# Shaping a minibinder for an archaeal transcription elongation factor

The target is an archaeal transcription elongation factor, possibly a single domain of it: MGRRRRKVVHIPKKRLPKFFSCPRCGKETVRVEIFREESRANVGCSSCGLQEEFQLKSAQSEVDVYCMFTDRIYGSSRRASAKDGKEV

The starting binder has 94 residues: SREEVIRKATRIIRFFSLNSKESIREMAEKLARELGYSSPEEAARRYGGEAEEVARLVRENGDPEEVAREVVRRAGSAREVIGRLAAYGYMLLQ

The two are predicted to dock like this:
Amino acid sequence: MGRRRRKVVHIPKKRLPKFFSCPRCGKETVRVEIFREESRANVGCSSCGLQEEFQLKSAQSEVDVYCMFTDRIYGSSRRASAKDGKEV
Amino acid sequence: SREEVIRKATRIIRFFSLNSKESIREMAEKLARELGYSSPEEAARRYGGEAEEVARLVRENGDPEEVAREVVRRAGSAREVIGRLAAYGYMLLQ
């Protein structure tokens, strides 16, 4: 039992939860968490357990981080030796 | 470089294929701002015909990388690639 399930919604005022589609399982359960003070982000699918961590280089948005996530997942099958953040 | 533009275009096309309209809107708005437009509708006014071609390519091919390569081949610049994709995103919201 690793982590408690996160409460998703209380009484919303002006916020909408943002969930993205999982490139592995297809369910709309991917959440991006950005930690600005640490220049870091976590991306995880609550349905299939896929999870990745990223080092942020600048003020990147959730969409930017999600795109880094899908790039990594599609790239992992080729076993590239590149580090996070891409060398090229 | 051309390869970087193809990769960015692939990422964007894949994003549009994977996600719902709320996320598509956010991406399209981001692309429009990169071009200096106030909205994706502005991109659609300029690139509507090209966006229709992107939609056709997606239906015929289905592979985001192959579609991206063709979009990059037809466009005259990286800016035009982004404009066509912003307009395509707007089209998907309609």
């Amino acid at each position: 039992m690793g982590r408690r399930r996160r409460k998703v919604v209380h009484i919303p005022k002006k916020r909408l939860p943002k969930f993205f589609s999982c490139p592995r399982c297809g369910k709309e359960t991917v959440r991006v968490e950005i930690f600005r003070e640490e220049s870091r982000a976590n991306v995880g699918c609550s349905s299939c357990g896929l999870q990745e961590e990223f080092q942020l280089k600048s003020a990147q948005s959730e969409v930017d981080v999600y795109c880094m996530f899908t790039d990594r997942i599609y790239g992992s099958s080729r076993r590239a030796s590149a580090k996070d953040g891409k060398e090229v | 470089s051309r390869e970087e533009v193809i990769r960015k275009a692939t990422r964007i096309i894949r994003f549009f294929s994977l996600n719902s309209k709320e996320s598509i809107r956010e991406m399209a708005e981001k692309l429009a701002r990169e071009l200096g437009y106030s909205s994706p509708e502005e991109a659609a006014r300029r690139y509507g015909g090209e966006a229709e071609e992107v939609a056709r390519l997606v239906r015929e091919n289905g592979d985001p990388e192959e579609v991206a390569r063709e979009v990059v081949r037809r466009a005259g610049s990286a800016r035009e690639v982004i404009g066509r994709l912003a307009a395509y995103g707007y089209m998907l919201l309609q």

The target's site combines helical residues (V63, D64, Y66, C67, T70, D71, Y74) with loop residues (K18, F19, F20, S21, E28, S61). The binder meets it with its first two helices and the loop between them. Every structure and binding outcome here comes from computation rather than experiment.

Substitutions always refer to the binder. Each design is built from, and compared with, the current lead, which at first is the starting binder.

## Helix 1, the loop and their neighbors

Which direction does binding move with R11->E + R14->K + L18->N + M27->E? Sharply downward, by prediction. In the lead, binder R11 forms a salt bridge with target D71, R14 lies against target Y74, L18 makes a backbone hydrogen bond to target S21, and M27 touches target V63. The variant cannot be placed reliably. An acid facing D71 and another beside nonpolar V63 are plausible liabilities, but neither is tested alone.

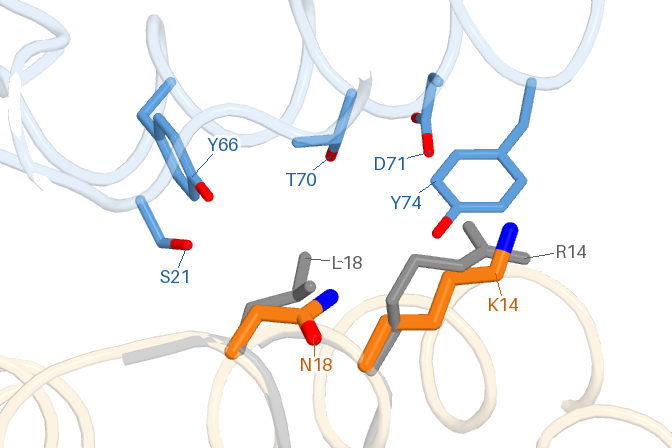
L18->N and R14->K, laid onto the earlier pose near target S21, Y66 and Y74, with old side chains gray, new ones orange and target residues blue. Each close-up shows one of several predicted models, with close polar atoms joined by dashes; only those that persist from model to model count as bonds in the text.

How would binding shift if the binder took on F15->W? It would probably weaken greatly. Binder F15, in helix 1, nestles among target F20, V63 and Y66, whereas tryptophan yields no dependable complex. The larger ring may not fit this hydrophobic patch.

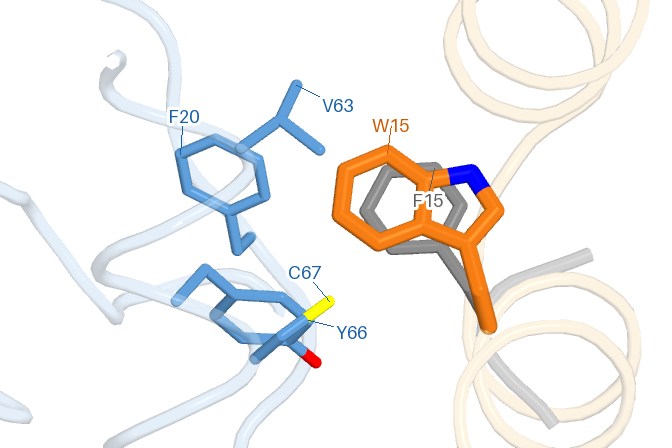
F15->W beside target F20, V63, Y66 and C67.

Is N19->L a help, a hindrance or neither? A severe hindrance, as modelled. Binder N19, in the loop, hydrogen-bonds to the target's S21 backbone and to Y66, against which it also rests. Leucine is similar in size but lacks the amide for those bonds, which may be why no convincing pose emerges.

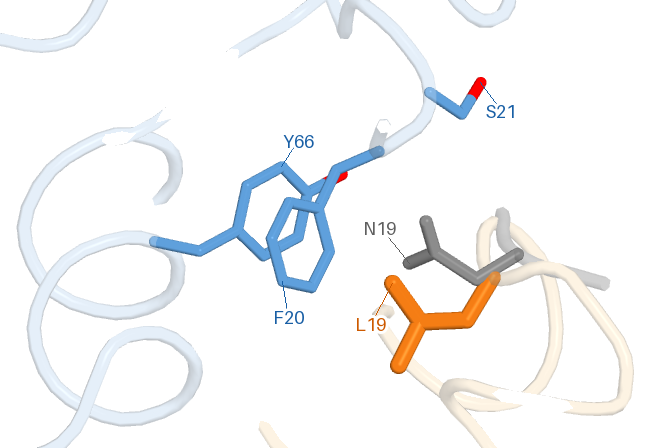
N19->L, laid onto the earlier pose near target F20, S21 and Y66.

Does R11->Q + S20->A raise, lower or preserve binding? It is predicted to raise it, and this design becomes the current lead. Binder Q11 replaces the salt bridge to target D71 with a hydrogen bond, lying against both D71 and C67. In the loop, A20 gives up serine's hydrogen bond to target E28 and only grazes it. Neither original bond seems essential, though the credit cannot be divided between the substitutions.

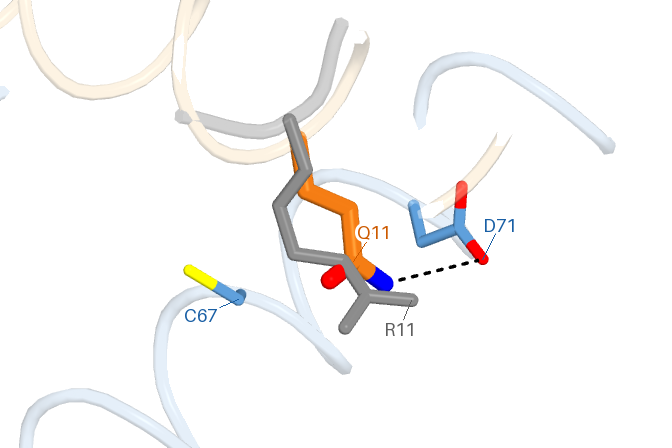
R11->Q beside target C67 and D71.

Which binds more tightly, the F15->Y + N19->T + S23->L + D63->L variant or the current lead? The lead is expected to, by a wide margin. The variant has no trustworthy placement. It adds a hydroxyl to the ring in the hydrophobic patch and removes the loop's amide, either of which could be costly. Binder S23 touches target F20 in the lead, while binder D63 has no lasting target contact.

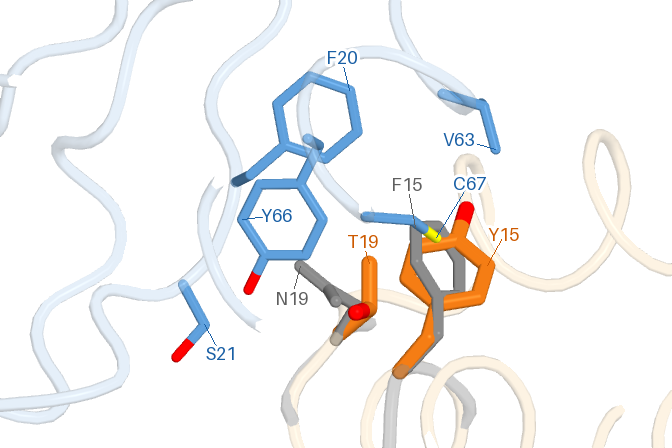
F15->Y and N19->T, laid onto the earlier pose near target F20, S21, V63 and Y66.

Would dropping R7->Y from the panel mean missing a better binder? No, predicted binding falls steeply. Binder R7, in helix 1, sits against target D71, and with tyrosine the binding mode becomes uncertain. A flexible, positive side chain probably suits that acid better than a neutral ring.

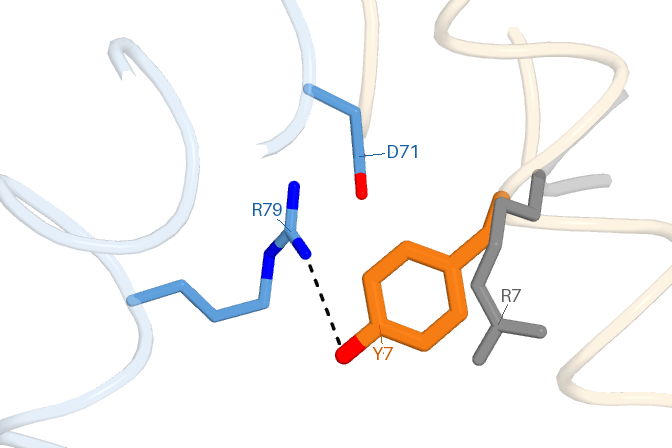
R7->Y with target D71 and R79.

## Helix 2 and its surroundings

Where does binding go with Q11->R + A20->S + S23->N + N61->L? Downward, in the model. The reversions restore the salt bridge to target D71 and the hydrogen bond to target E28. Binder N23 touches target K18 and F20 and hydrogen-bonds to the target's F19 backbone, while binder position 61 stays out of contact. Elsewhere, binder E65 loses a salt bridge with target R78. Undoing the earlier gain may explain the decline; new polar bonds evidently do not guarantee improvement.

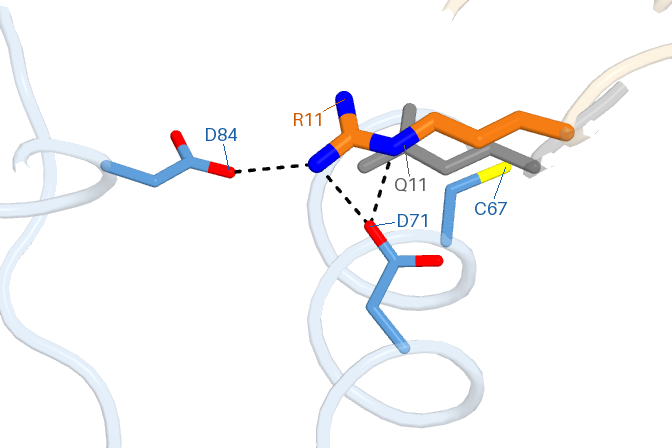
Q11->R with target C67, D71 and D84.

What would S23->L alone do to binding? It would probably strengthen it, and this becomes the current lead. Serine at this helix 2 position touches target F20; leucine also reaches target K18. Its nonpolar branch likely covers the aromatic ring and the lysine's carbon chain better. Its earlier appearance in a much poorer design shows how companions can hide a useful substitution.

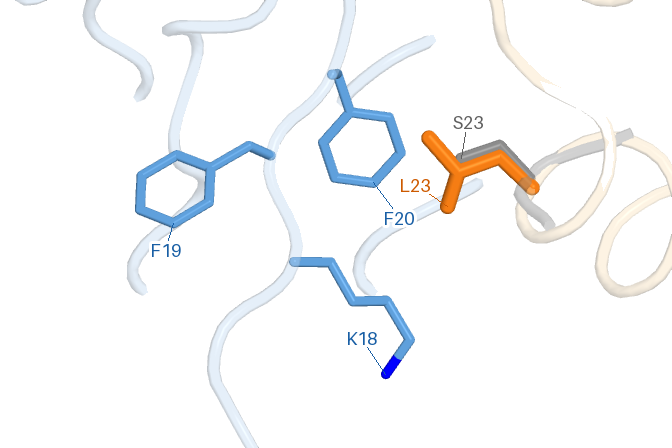
S23->L beside target K18, F19 and F20.

What is the verdict on L31->T: help, hindrance or neither? Neither, by prediction, so the lead stands. Neither side chain at this helix 2 position steadily meets the target. Binder K30 gains a contact with target V63, without evident benefit.

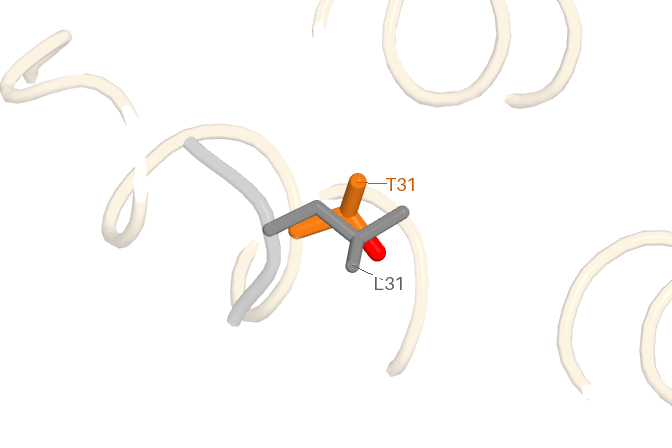
L31->T, with no target residue close enough to draw.

Is binding raised, lowered or preserved by F15->W + E26->W? The computed result is far lower, with no credible pose. Tryptophan at binder position 15 is already costly alone. Replacing E26 in helix 2 also removes the charge that pairs with target K18, but that effect cannot be separated here.

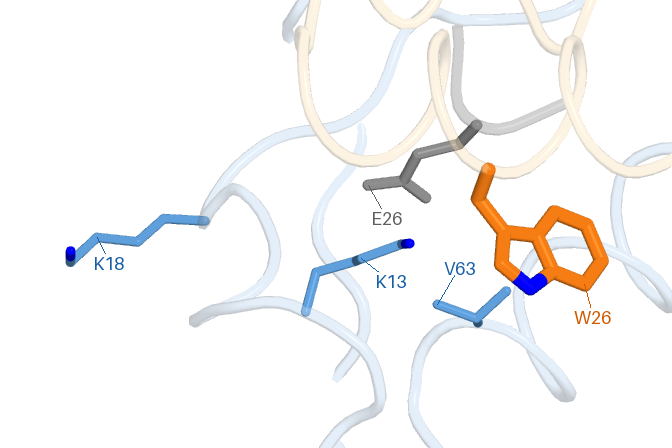
E26->W with target K13, K18 and V63.

## Across the binding face and behind it

Between R7->N + R14->M + L18->S + K30->E and the current lead, which binds more tightly? The lead, by a large predicted margin. In the lead, binder R7 and K30 form salt bridges with target D71 and D64, while R14 and L18 meet target Y74 and S21. The variant finds no settled position. Removing positive charges and setting an acid opposite D64 plausibly spoils the match to this acidic helix.

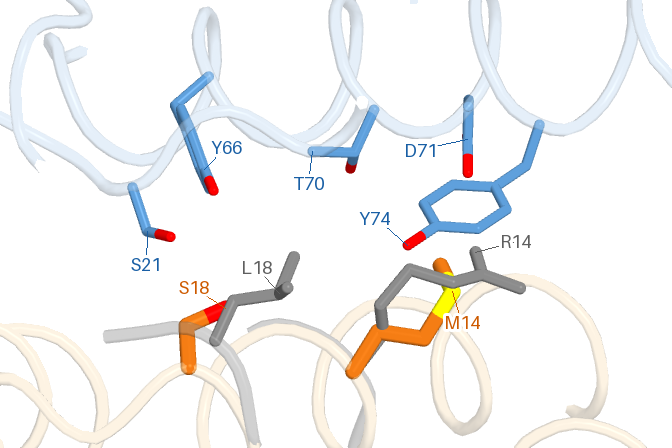
L18->S and R14->M, laid onto the earlier pose near target S21, Y66 and Y74.

Would we overlook a better binder by skipping R14->H + L18->F + A20->F + E26->R? No, binding is expected to decline heavily. Rings replace the binder residues beside target Y74, S21 and E28, and the partner of target K18 turns positive. Crowding and repulsion are both possible, but the modelled complex is too uncertain to tell.

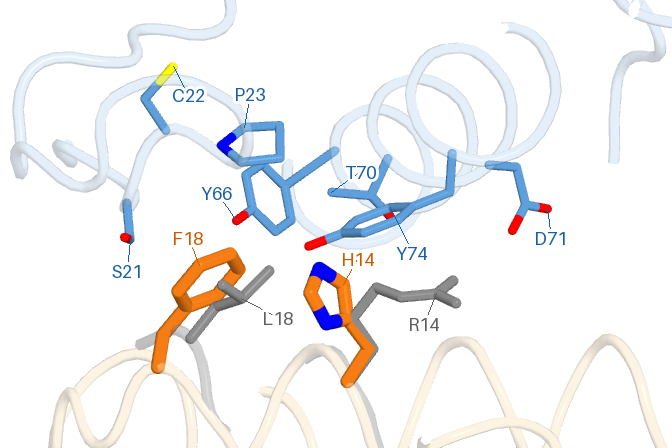
L18->F and R14->H, laid onto the earlier pose near target S21, P23, Y66 and Y74.

Which way does I82->L move binding? Predicted binding stays about flat, and the lead is kept. This conservative swap in helix 5 has no regular target contact before or after. Binder N19 loses its hydrogen bond to target Y66, suggesting that this particular bond can be spared.

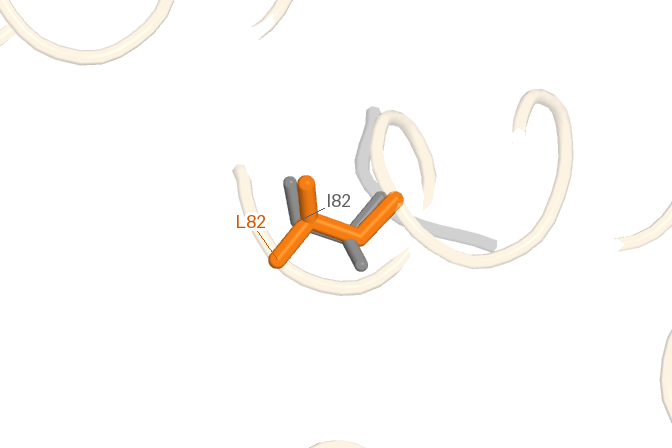
I82->L, with no target residue near enough to show.

How would binding respond to Q11->N + F15->Y + L18->P + E26->Q? It would likely weaken drastically, and no reliable arrangement appears. The substitutions shorten the reach toward target D71, add polarity to the hydrophobic patch and neutralize the partner of target K18. Proline could also distort the end of helix 1, where the binder's backbone bonds to target S21. No single cause is isolated.

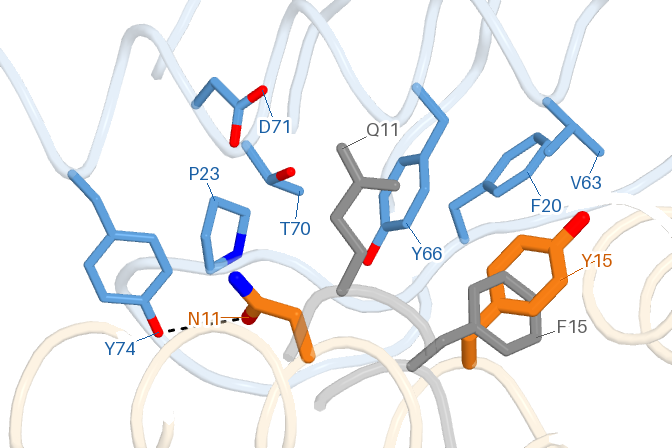
F15->Y and Q11->N with target F20, V63, Y66, D71 and Y74.

## Charged positions and the scaffold

Does L18->D + E26->R help, hinder or do neither? It hinders greatly, according to the prediction. Binder D18 still touches target S21 but lacks the backbone hydrogen bond. Binder R26 pairs with target E62 and touches V63, yet puts a positive charge near target K18, glutamate's former partner. Binder Q11 gains a hydrogen bond to the target's C67 backbone, while N19 loses its bond to target Y66.

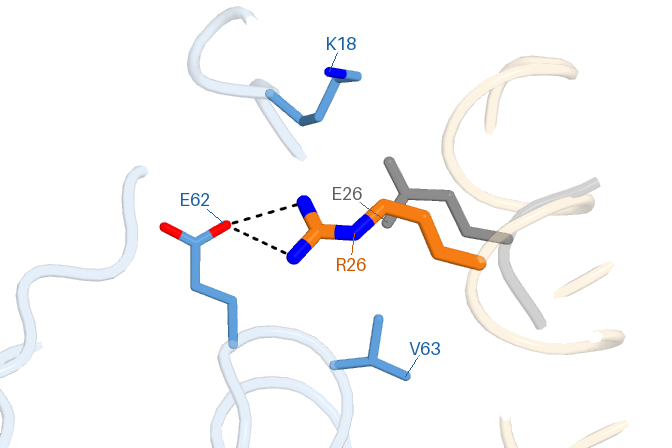
E26->R with target K18, E62 and V63, in the design that also carries L18->D.

Does E26->R by itself raise, lower or preserve binding? It lowers predicted binding. Arginine again trades the salt bridge with target K18 for one with E62, and binder L23 loses touch with K18. The new pairing seems a poor substitute. The drop is smaller than in the previous design, suggesting that L18->D does further harm there.

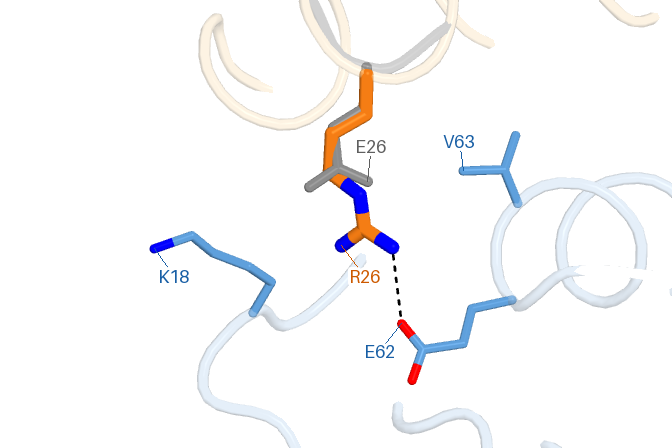
E26->R alone, with target K18, E62 and V63.

Which is the tighter binder, the R7->E variant or the current lead? The lead, as computed. Binder R7 forms a salt bridge with target D71, whereas glutamate holds no steady target contact. Together with the tyrosine result, this suggests that positive charge is useful here.

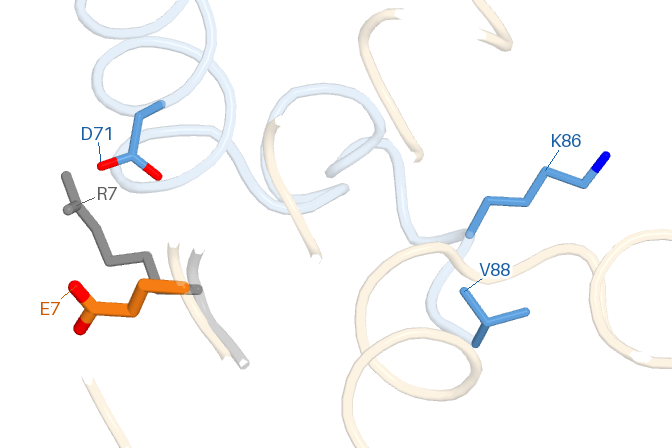
R7->E with target D71, K86 and V88.

Would leaving out K21->P + L31->T + V67->A + I82->L mean missing a better binder? Yes, it is predicted to bind better and becomes the current lead. These binder positions lie in helices 2, 4 and 5, and none steadily touches the target before or after, so contacts do not explain the gain. L31->T and I82->L are each about neutral alone. Proline might steady the start of helix 2, but V67->A or the combination could equally be responsible.

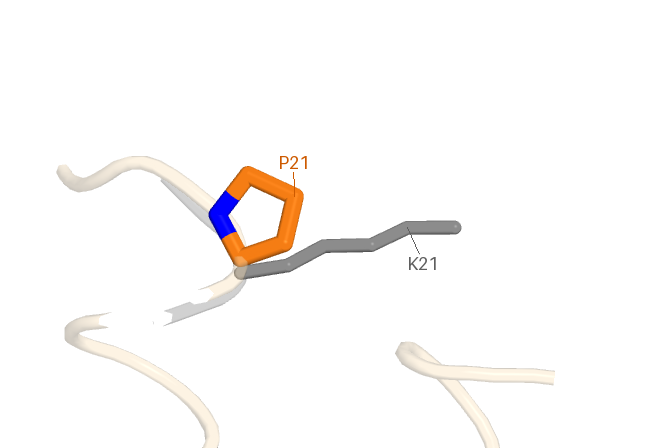
K21->P, with no target residue within drawing range.

## The resulting design

The best design overall carries R11->Q + S20->A + K21->P + S23->L + L31->T + V67->A + I82->L. Its interface is confidently modelled, and its predicted binding is far better than the starting binder's.

Its sequence is: SREEVIRKATQIIRFFSLNAPELIREMAEKTARELGYSSPEEAARRYGGEAEEVARLVRENGDPEEAAREVVRRAGSAREVLGRLAAYGYMLLQ

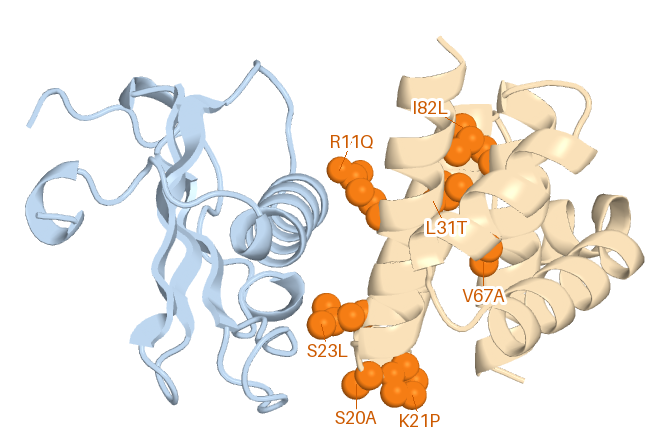
The whole final complex, with the target pale blue, the binder pale orange and side chains that differ from the start as orange spheres.

## What this target wants

The predictions favor a hydrophobic center: binder F15 among target F20, V63 and Y66, L23 against target F20, and M27 against target V63. Beside it, they favor the amide of binder N19, which hydrogen-bonds to the target's S21 backbone.

Around that center, they favor complementary charges, with binder R7 facing target D71 and E26 facing target K18. Neutral Q11, tested together with small A20, also suits the site. Binder R14, L18 and K30 retain their contacts with target Y74, S21 and D64, though they and M27 are only ever changed in groups, so their individual needs are less certain.

The predictions argue against tryptophan at binder position 15, leucine at 19, tyrosine or glutamate at 7, arginine at 26 and, probably, aspartate at 18.